A nanobody against the septum site-determining protein MinC

MinC helps bacteria place their division site, and the target here is a clostridial MinC sequence, possibly a single domain. The site spans several strands and adjoining loops, where small hydrophobic side chains lie among charged ones. All structures and binding outcomes described here are computed, and none comes from measurement.

Target sequence: MPHYQETVLLCKNVRSGQKLACRGNIVILGDVNPGAEVVAGGNIVVMGCLRGMAHAGALGDQNAVISAYRLSPTQLRIADHITRPPDNEVVTAKNPELARIREDKVVIEKLKI

Starting nanobody: EVQLVESGGGLVQPGGSLRLSCAASGFTFSDYYMSWVRQAPGKGLEWIGRIIGEPLVNYNPSLKSLVTISRDNSKNTLYLQMNSLRAEDTATYYCARVSRDTTALDYWGQGTTVTVSS

Backbone model:
């Protein structure tokens, strides 16, 4: 059976120093800047640049996803799995991307649709 | 230096309630998820839960109805509220910090002992 969760829609940027937390899903129509943190019990969708920290599935949902128009985070976490960019690499995201758990790791995939 | 100091333990009668505190220093408290863990005499460690921030708390399912974890970032303090205590809740209760780089508990307090007895 599909599981419905409530979704918070935010039509603003999340700025450095701001921390947003929600039990359900979060959709941000804006950017998540470096130094900002977004935590959701469900999924996170950023229709903008995700450059801060995002934690989806924070209550243990390993099927949660993080998606952004440009995915360039300081850290991503899904449930209890963490990834971040290598220290010596600057990557400019060119396509919308989705992060999910595959084989016990957070992987980043191009969003094809 | 990271320090975590638990307090509020002691002797309590069965059916009673108790609130434990954990004072944190040496790091930016609000940047870290925090956990409570307990160890009954002669037993292994039992994870109680992890708080990210209200309303986001993961609980051990077997303890969810008995405990409430909260935090006050302005006071750098983590709390554990326990209700309807029974003898099997006798344990040392530890406050621990969740690493930002892993899921591990990287710093622990010395613990505070709770004894539930008539």
């Amino acid at each position: 059976m599909p599981h419905y969760q409530e979704t918070v829609l935010l039509c603003k940027n999340v700025r450095s120093g701001q921390k947003l937390a929600c039990r359900g899903n979060i959709v941000i129509l804006g950017d998540v800047n470096p130094g900002a943190e977004v935590v959701a019990g469900g999924n996170i969708v950023v229709m903008g640049c995700l450059r801060g920290m995002a934690h989806a599935g924070a209550l243990g949902d390993q099927n949660a996803v993080i998606s952004a128009y440009r995915l360039s985070p300081t850290q991503l976490r899904i449930a209890d799995h963490i990834t971040r960019p290598p220290d010596n690499e600057v990557v400019t995201a060119k396509n919308p991307e989705l992060a999910r758990i595959r084989e016990d790791k957070v992987v980043i995939e191009k969003l094809k649709i | 230096e990271v320090q975590l100091v638990e307090s509020g333990g002691g002797l309590v009668q069965p059916g009673g309630s108790l609130r434990l505190s954990c004072a944190a220093s040496g790091f930016t408290f609000s940047d870290y998820y925090m956990s409570w863990v307990r160890q009954a005499p002669g037993k292994g460690l039992e994870w109680i839960g992890r708080i990210i921030g209200e309303p986001l708390v993961n609980y051990n399912p077997s303890l969810k109805s008995l405990v409430t974890i909260s935090r006050d970032n302005s006071k750098n303090t983590l709390y554990l509220q326990m209700n309807s205590l029974r003898a099997e809740d006798t344990a040392t209760y530890y406050c621990a910090r969740v690493s930002r780089d892993t899921t591990a508990l990287d710093y622990w307090g010395q613990g505070t002992t709770v004894t539930v007895s008539s």

Numbering is sequential along each chain. In the binder's CDR1, Ser30 and Asp31 meet target Lys19, and Tyr33 lies against target His55 and Arg77. In CDR2, Arg50 pairs with target Asp80, while Ile52 and Leu56 cover the surface around target Val39. In CDR3, Arg100 and Asp101 form salt bridges with target Glu37 and Arg84, respectively. Each round changes the parent sequence, the best binder so far, and is judged against it.

Round 1 changes tyrosine 33 to asparagine and leucine 56 to tyrosine, and is predicted to impair binding severely. Tyr33 hydrogen-bonds to target His55, and Leu56 nestles among target Ala21, Cys22, Val39 and Leu59. The variant cannot be placed reliably, and this pair alone does not separate the effects.

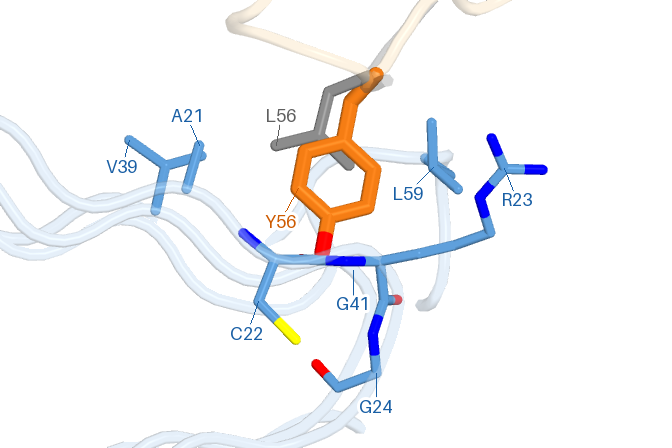
Leucine 56 (gray) to tyrosine (orange), overlaid on the parent pose, with target Ala21, Val39 and Leu59 in blue. Throughout, dashed lines are the polar contacts of just the one model drawn; the text follows the consensus of the predictions, so the two can differ.

Round 2, leucine 56 to tyrosine alone, is also predicted to impair binding severely. This change suffices to leave the pose uncertain, probably because the hollow by target Val39 and Leu59 fits a branched aliphatic group better than a long, flat phenol.

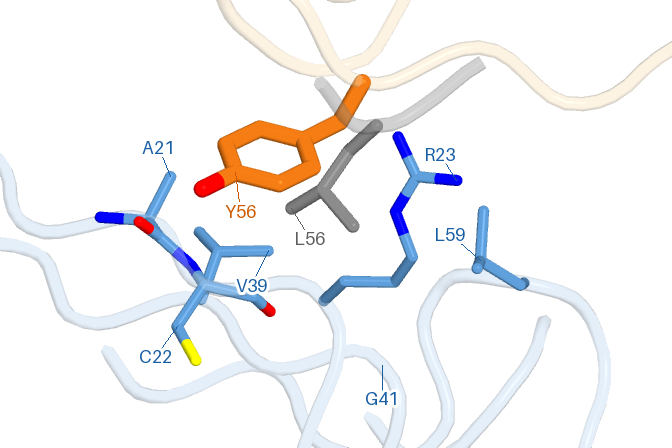
Leucine 56 to tyrosine, overlaid near target Cys22, Val39 and Leu59.

In round 3, asparagine 58 to glutamine leaves predicted binding about the same, and the parent stays. The longer amide still touches target Leu59 and hydrogen-bonds to its backbone. Losing the bond to target Ala58, and binder Leu56's contact with target Ala21, apparently costs little.

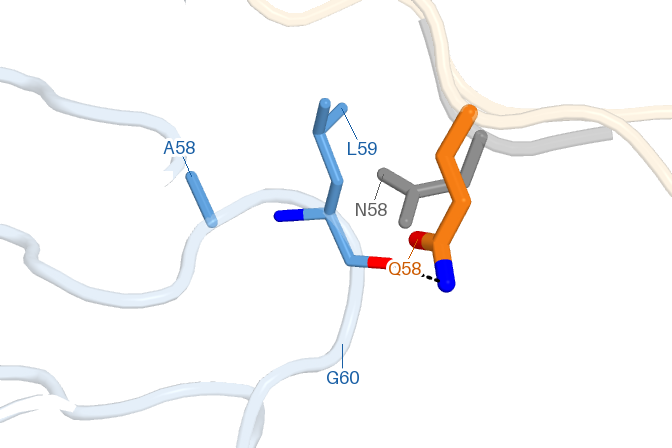
Asparagine 58 to glutamine, beside target Ala58 and Leu59.

Round 4 combines isoleucine 52 to methionine with threonine 103 to leucine, and is predicted to improve binding. Met52 keeps contact with target Ala58 but leaves Val39. Where threonine meets only target Asp80, Leu103 also reaches Arg77 and Ile82, plausibly burying more nonpolar surface. Binder Tyr33 gains a hydrogen bond to target Arg77, while binder Asn58 loses one to target Leu59. Neither change can take sole credit, and both enter the parent sequence.

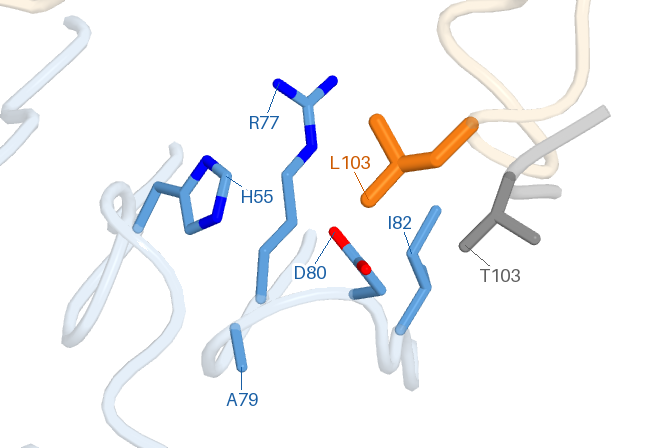
Threonine 103 to leucine, beside target Arg77, Asp80 and Ile82.

Aspartate 31 to glutamate and valine 57 to aspartate, in round 5, are predicted to impair binding greatly. In the parent, Asp31 pairs with target Lys19 and Val57 grazes target Leu59. No dependable complex emerges, so the cost of a new charge near that leucine is only a possible explanation.

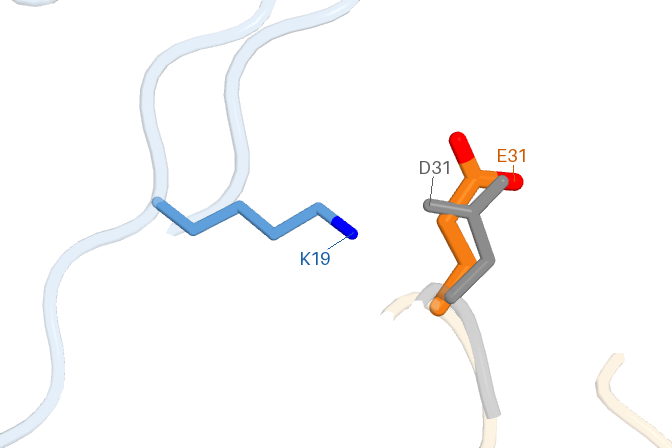
Aspartate 31 to glutamate, overlaid near target Lys19.

Round 6 changes threonine 102 and leucine 103 both to tyrosine, with a large predicted impairment. Thr102 only brushes target Ile82, whereas Leu103 fits against Arg77, Asp80 and Ile82 of the target. Two rings may crowd this corner, though their placement is uncertain.

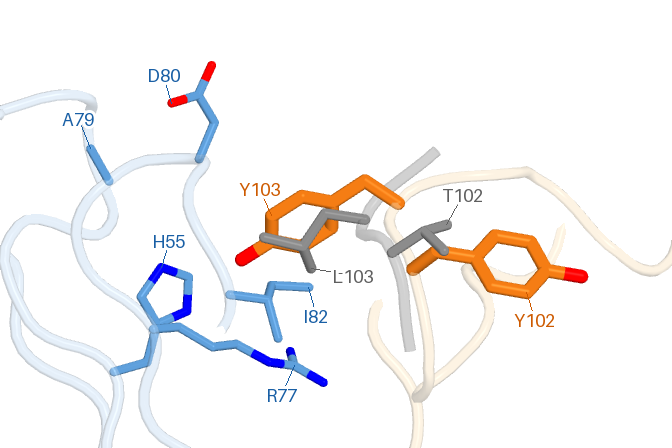
Threonine 102 and leucine 103 to tyrosine, near target Arg77, Asp80 and Ile82.

In round 7, aspartate 31 to glutamine with asparagine 58 to glutamine is predicted to improve binding. Gln31 gives up the salt bridge and merely skims target Lys19, while Gln58 stays against target Leu59. These contacts do not explain the gain. Removing a negative charge, which lies near target Glu37 in the starting complex, may help, but that change is not tested alone. Both glutamines are carried forward.

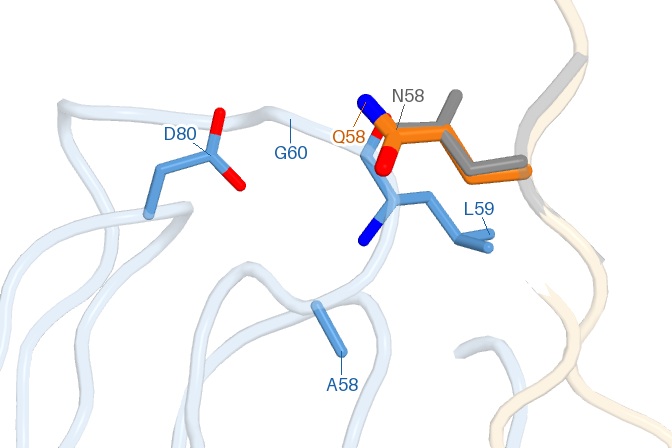
Asparagine 58 to glutamine, near target Ala58, Leu59 and Gly60.

Round 8, tyrosine 33 to aspartate with leucine 56 to phenylalanine, is predicted to impair binding sharply. The pair removes a ring that hydrogen-bonds to target His55 and Arg77, and adds one at the leucine's seat, which now includes target Arg23. Either could explain the lack of a settled pose.

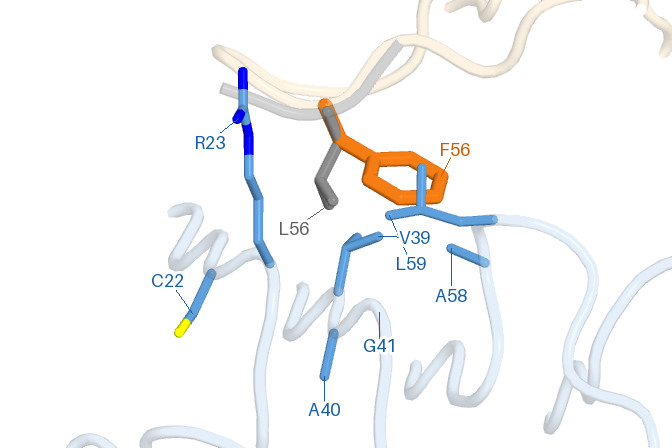
Leucine 56 to phenylalanine, overlaid near target Arg23, Val39 and Leu59.

Serine 30 to asparagine and tyrosine 33 to phenylalanine follow in round 9, and are predicted to impair binding greatly. Ser30 bonds to target Lys19 through its own backbone, which asparagine could in principle also do. Phenylalanine lacks the hydroxyl for bonding to target His55 and Arg77, making it the likelier cause, although the paired changes and unreliable pose leave this open.

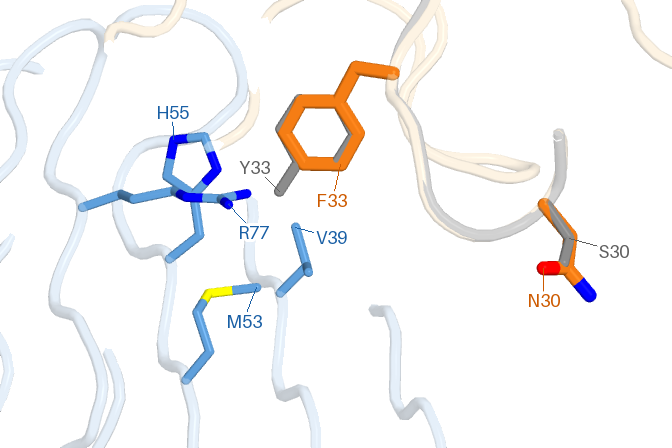
Tyrosine 33 to phenylalanine and serine 30 to asparagine, overlaid with target His55 and Arg77.

Round 10 changes leucine 56 to lysine and threonine 102 to arginine, and predicted binding is badly impaired. The model finds no convincing arrangement. Lysine would bring charge into a hydrophobic patch beside target Arg23, while arginine replaces a residue with only a glancing contact to target Ile82.

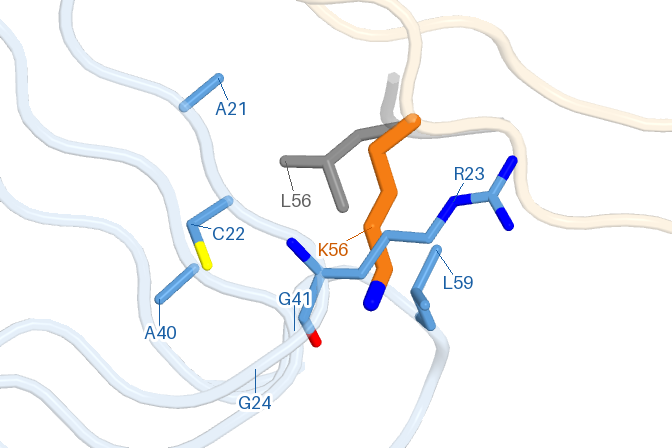
Leucine 56 to lysine, overlaid near target Ala21, Arg23 and Leu59.

In round 11, leucine 56 to threonine is predicted to impair binding severely, leaving the pose undefined. Shorter and more polar, threonine probably cannot span the surface from target Ala21 to Leu59 as leucine does.

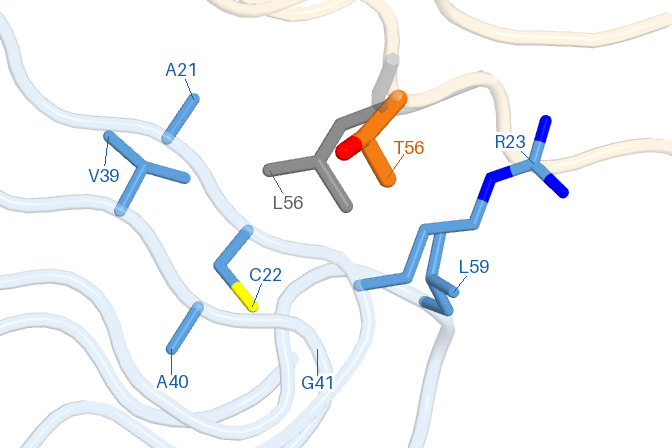
Leucine 56 to threonine, overlaid near target Ala21, Val39 and Leu59.

Round 12 pairs aspartate 101 to serine with leucine 103 to aspartate, for a large predicted impairment. In this parent, Asp101 makes only light contact with target Gln75 and Ile82. Asp103 would replace nonpolar packing with a carboxylate beside target Asp80, so repulsion is plausible, though no trustworthy structure shows it.

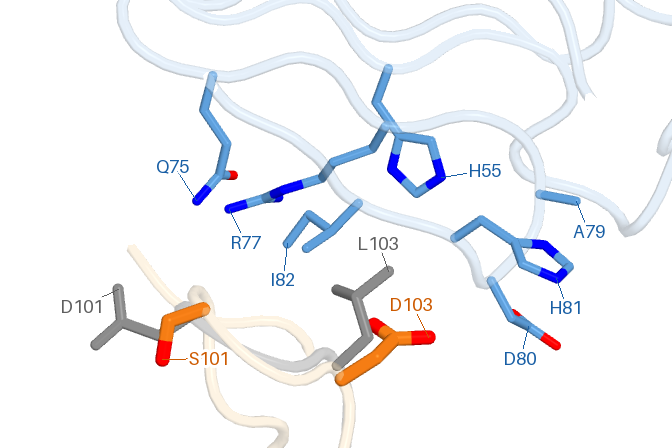
Leucine 103 to aspartate and aspartate 101 to serine, overlaid near target Gln75, Asp80 and Ile82.

Proline 55 to glutamate, in round 13, is predicted to impair binding greatly. Proline rests on target Ala21 and Arg23, and its backbone hydrogen-bonds to that arginine. Glutamate holds no steady contact despite its complementary charge, and binder Ser30 loses its bond to target Lys19. Proline's rigidity may help shape the loop.

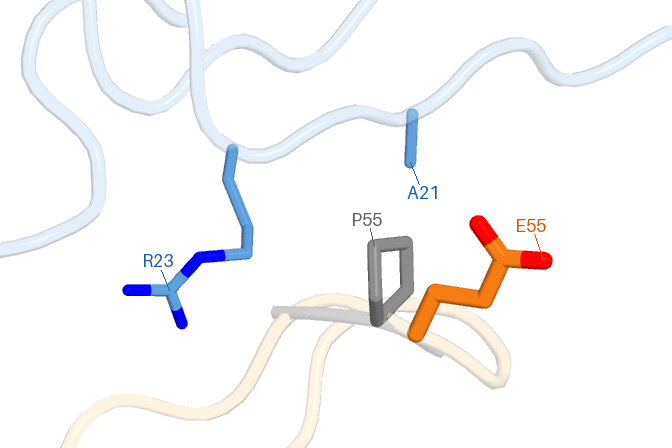
Proline 55 to glutamate, near target Ala21 and Arg23.

Round 14 changes leucine 56 to glycine and is predicted to impair binding severely. Glycine offers no side chain to the patch around target Val39 and makes the backbone more flexible, either of which could explain why the nanobody finds no clear position.

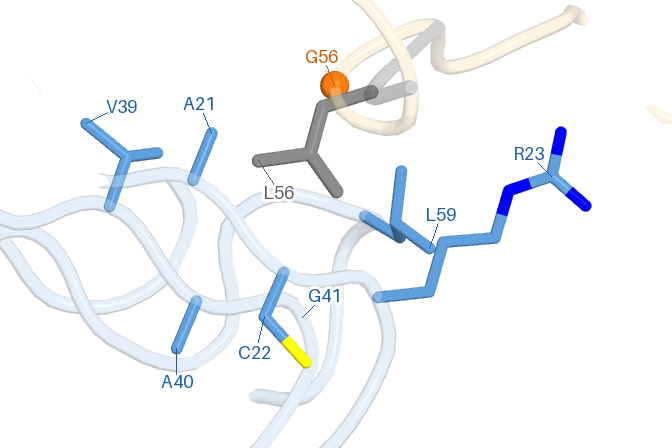
Leucine 56 to glycine, overlaid near target Cys22, Val39 and Leu59.

With methionine 52 to aspartate and arginine 100 to glutamate, round 15 is predicted to impair binding sharply. Met52 lies on target Ala58, and Arg100 pairs with target Glu37 while its backbone bonds to target Gln75 and Arg77. The variant's pose is uncertain, but it would presumably bury one acid and set another against target Glu37.

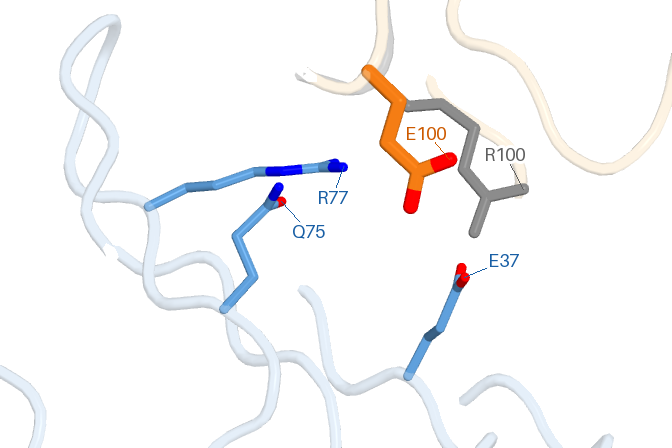
Arginine 100 to glutamate, overlaid near target Glu37, Gln75 and Arg77.

In round 16, glycine 53 to tyrosine is predicted to improve binding. Glycine has no lasting target contact, whereas tyrosine lies across target Lys19, Glu37 and Val39 and hydrogen-bonds to the glutamate. The added packing and polar bond appear to outweigh the loss of binder Pro55's backbone bond to target Arg23. Tyr53 joins the parent sequence.

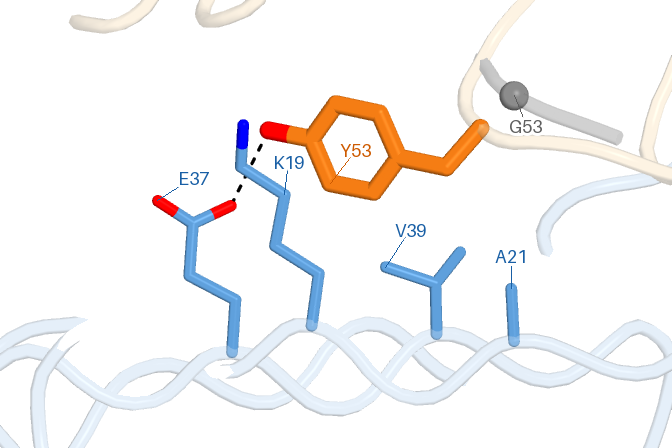
Glycine 53 to tyrosine, beside target Lys19, Glu37 and Val39.

Round 17, tyrosine 33 to threonine with arginine 50 to histidine, is predicted to impair binding greatly. Arg50 pairs with target Asp80 and bonds to the backbone of target Ala58, while Tyr33 engages target His55 and Arg77. The shorter replacements probably miss these partners, and no credible pose remains.

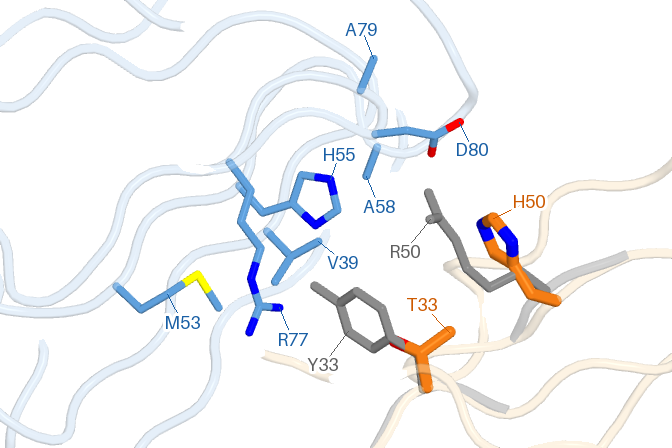
Arginine 50 to histidine and tyrosine 33 to threonine, overlaid near target His55, Ala58 and Asp80.

The best design is that of round 16, carrying Gln31, Met52, Tyr53, Gln58 and Leu103. Its interface is confidently modelled, and it is predicted to bind far better than the start.

Final nanobody: EVQLVESGGGLVQPGGSLRLSCAASGFTFSQYYMSWVRQAPGKGLEWIGRIMYEPLVQYNPSLKSLVTISRDNSKNTLYLQMNSLRAEDTATYYCARVSRDTLALDYWGQGTTVTVSS

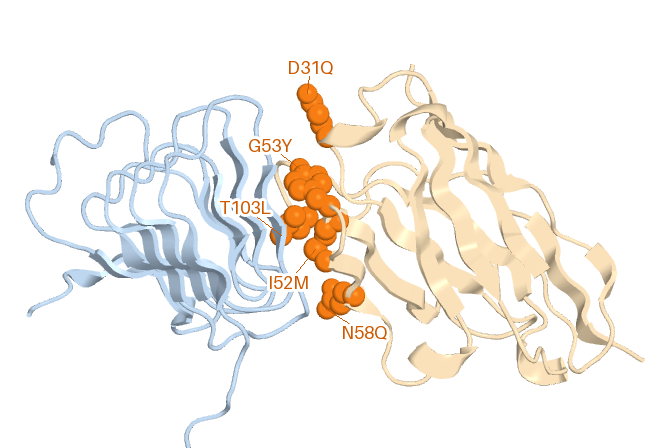
The whole complex, with target pale blue, binder pale orange and side chains that differ from the start as orange spheres.

Against this site, the predictions favor leucine at binder position 56, where larger aromatic and smaller residues alike fare poorly, with proline at 55 and tyrosine at 53 over target Lys19, Glu37 and Val39. On the weaker evidence of paired changes, they favor binder Tyr33 at target His55 and Arg77, arginines at 50 and 100 opposite target Asp80 and Glu37, nonaromatic hydrophobic residues at 52 and 103, and a neutral amide at 31. Binder position 58 accepts either amide, and Asp101 pairs with target Arg84 in the final model. They disfavor charge at the hydrophobic contacts, acids facing the target's acids, and replacing the loop proline with glutamate.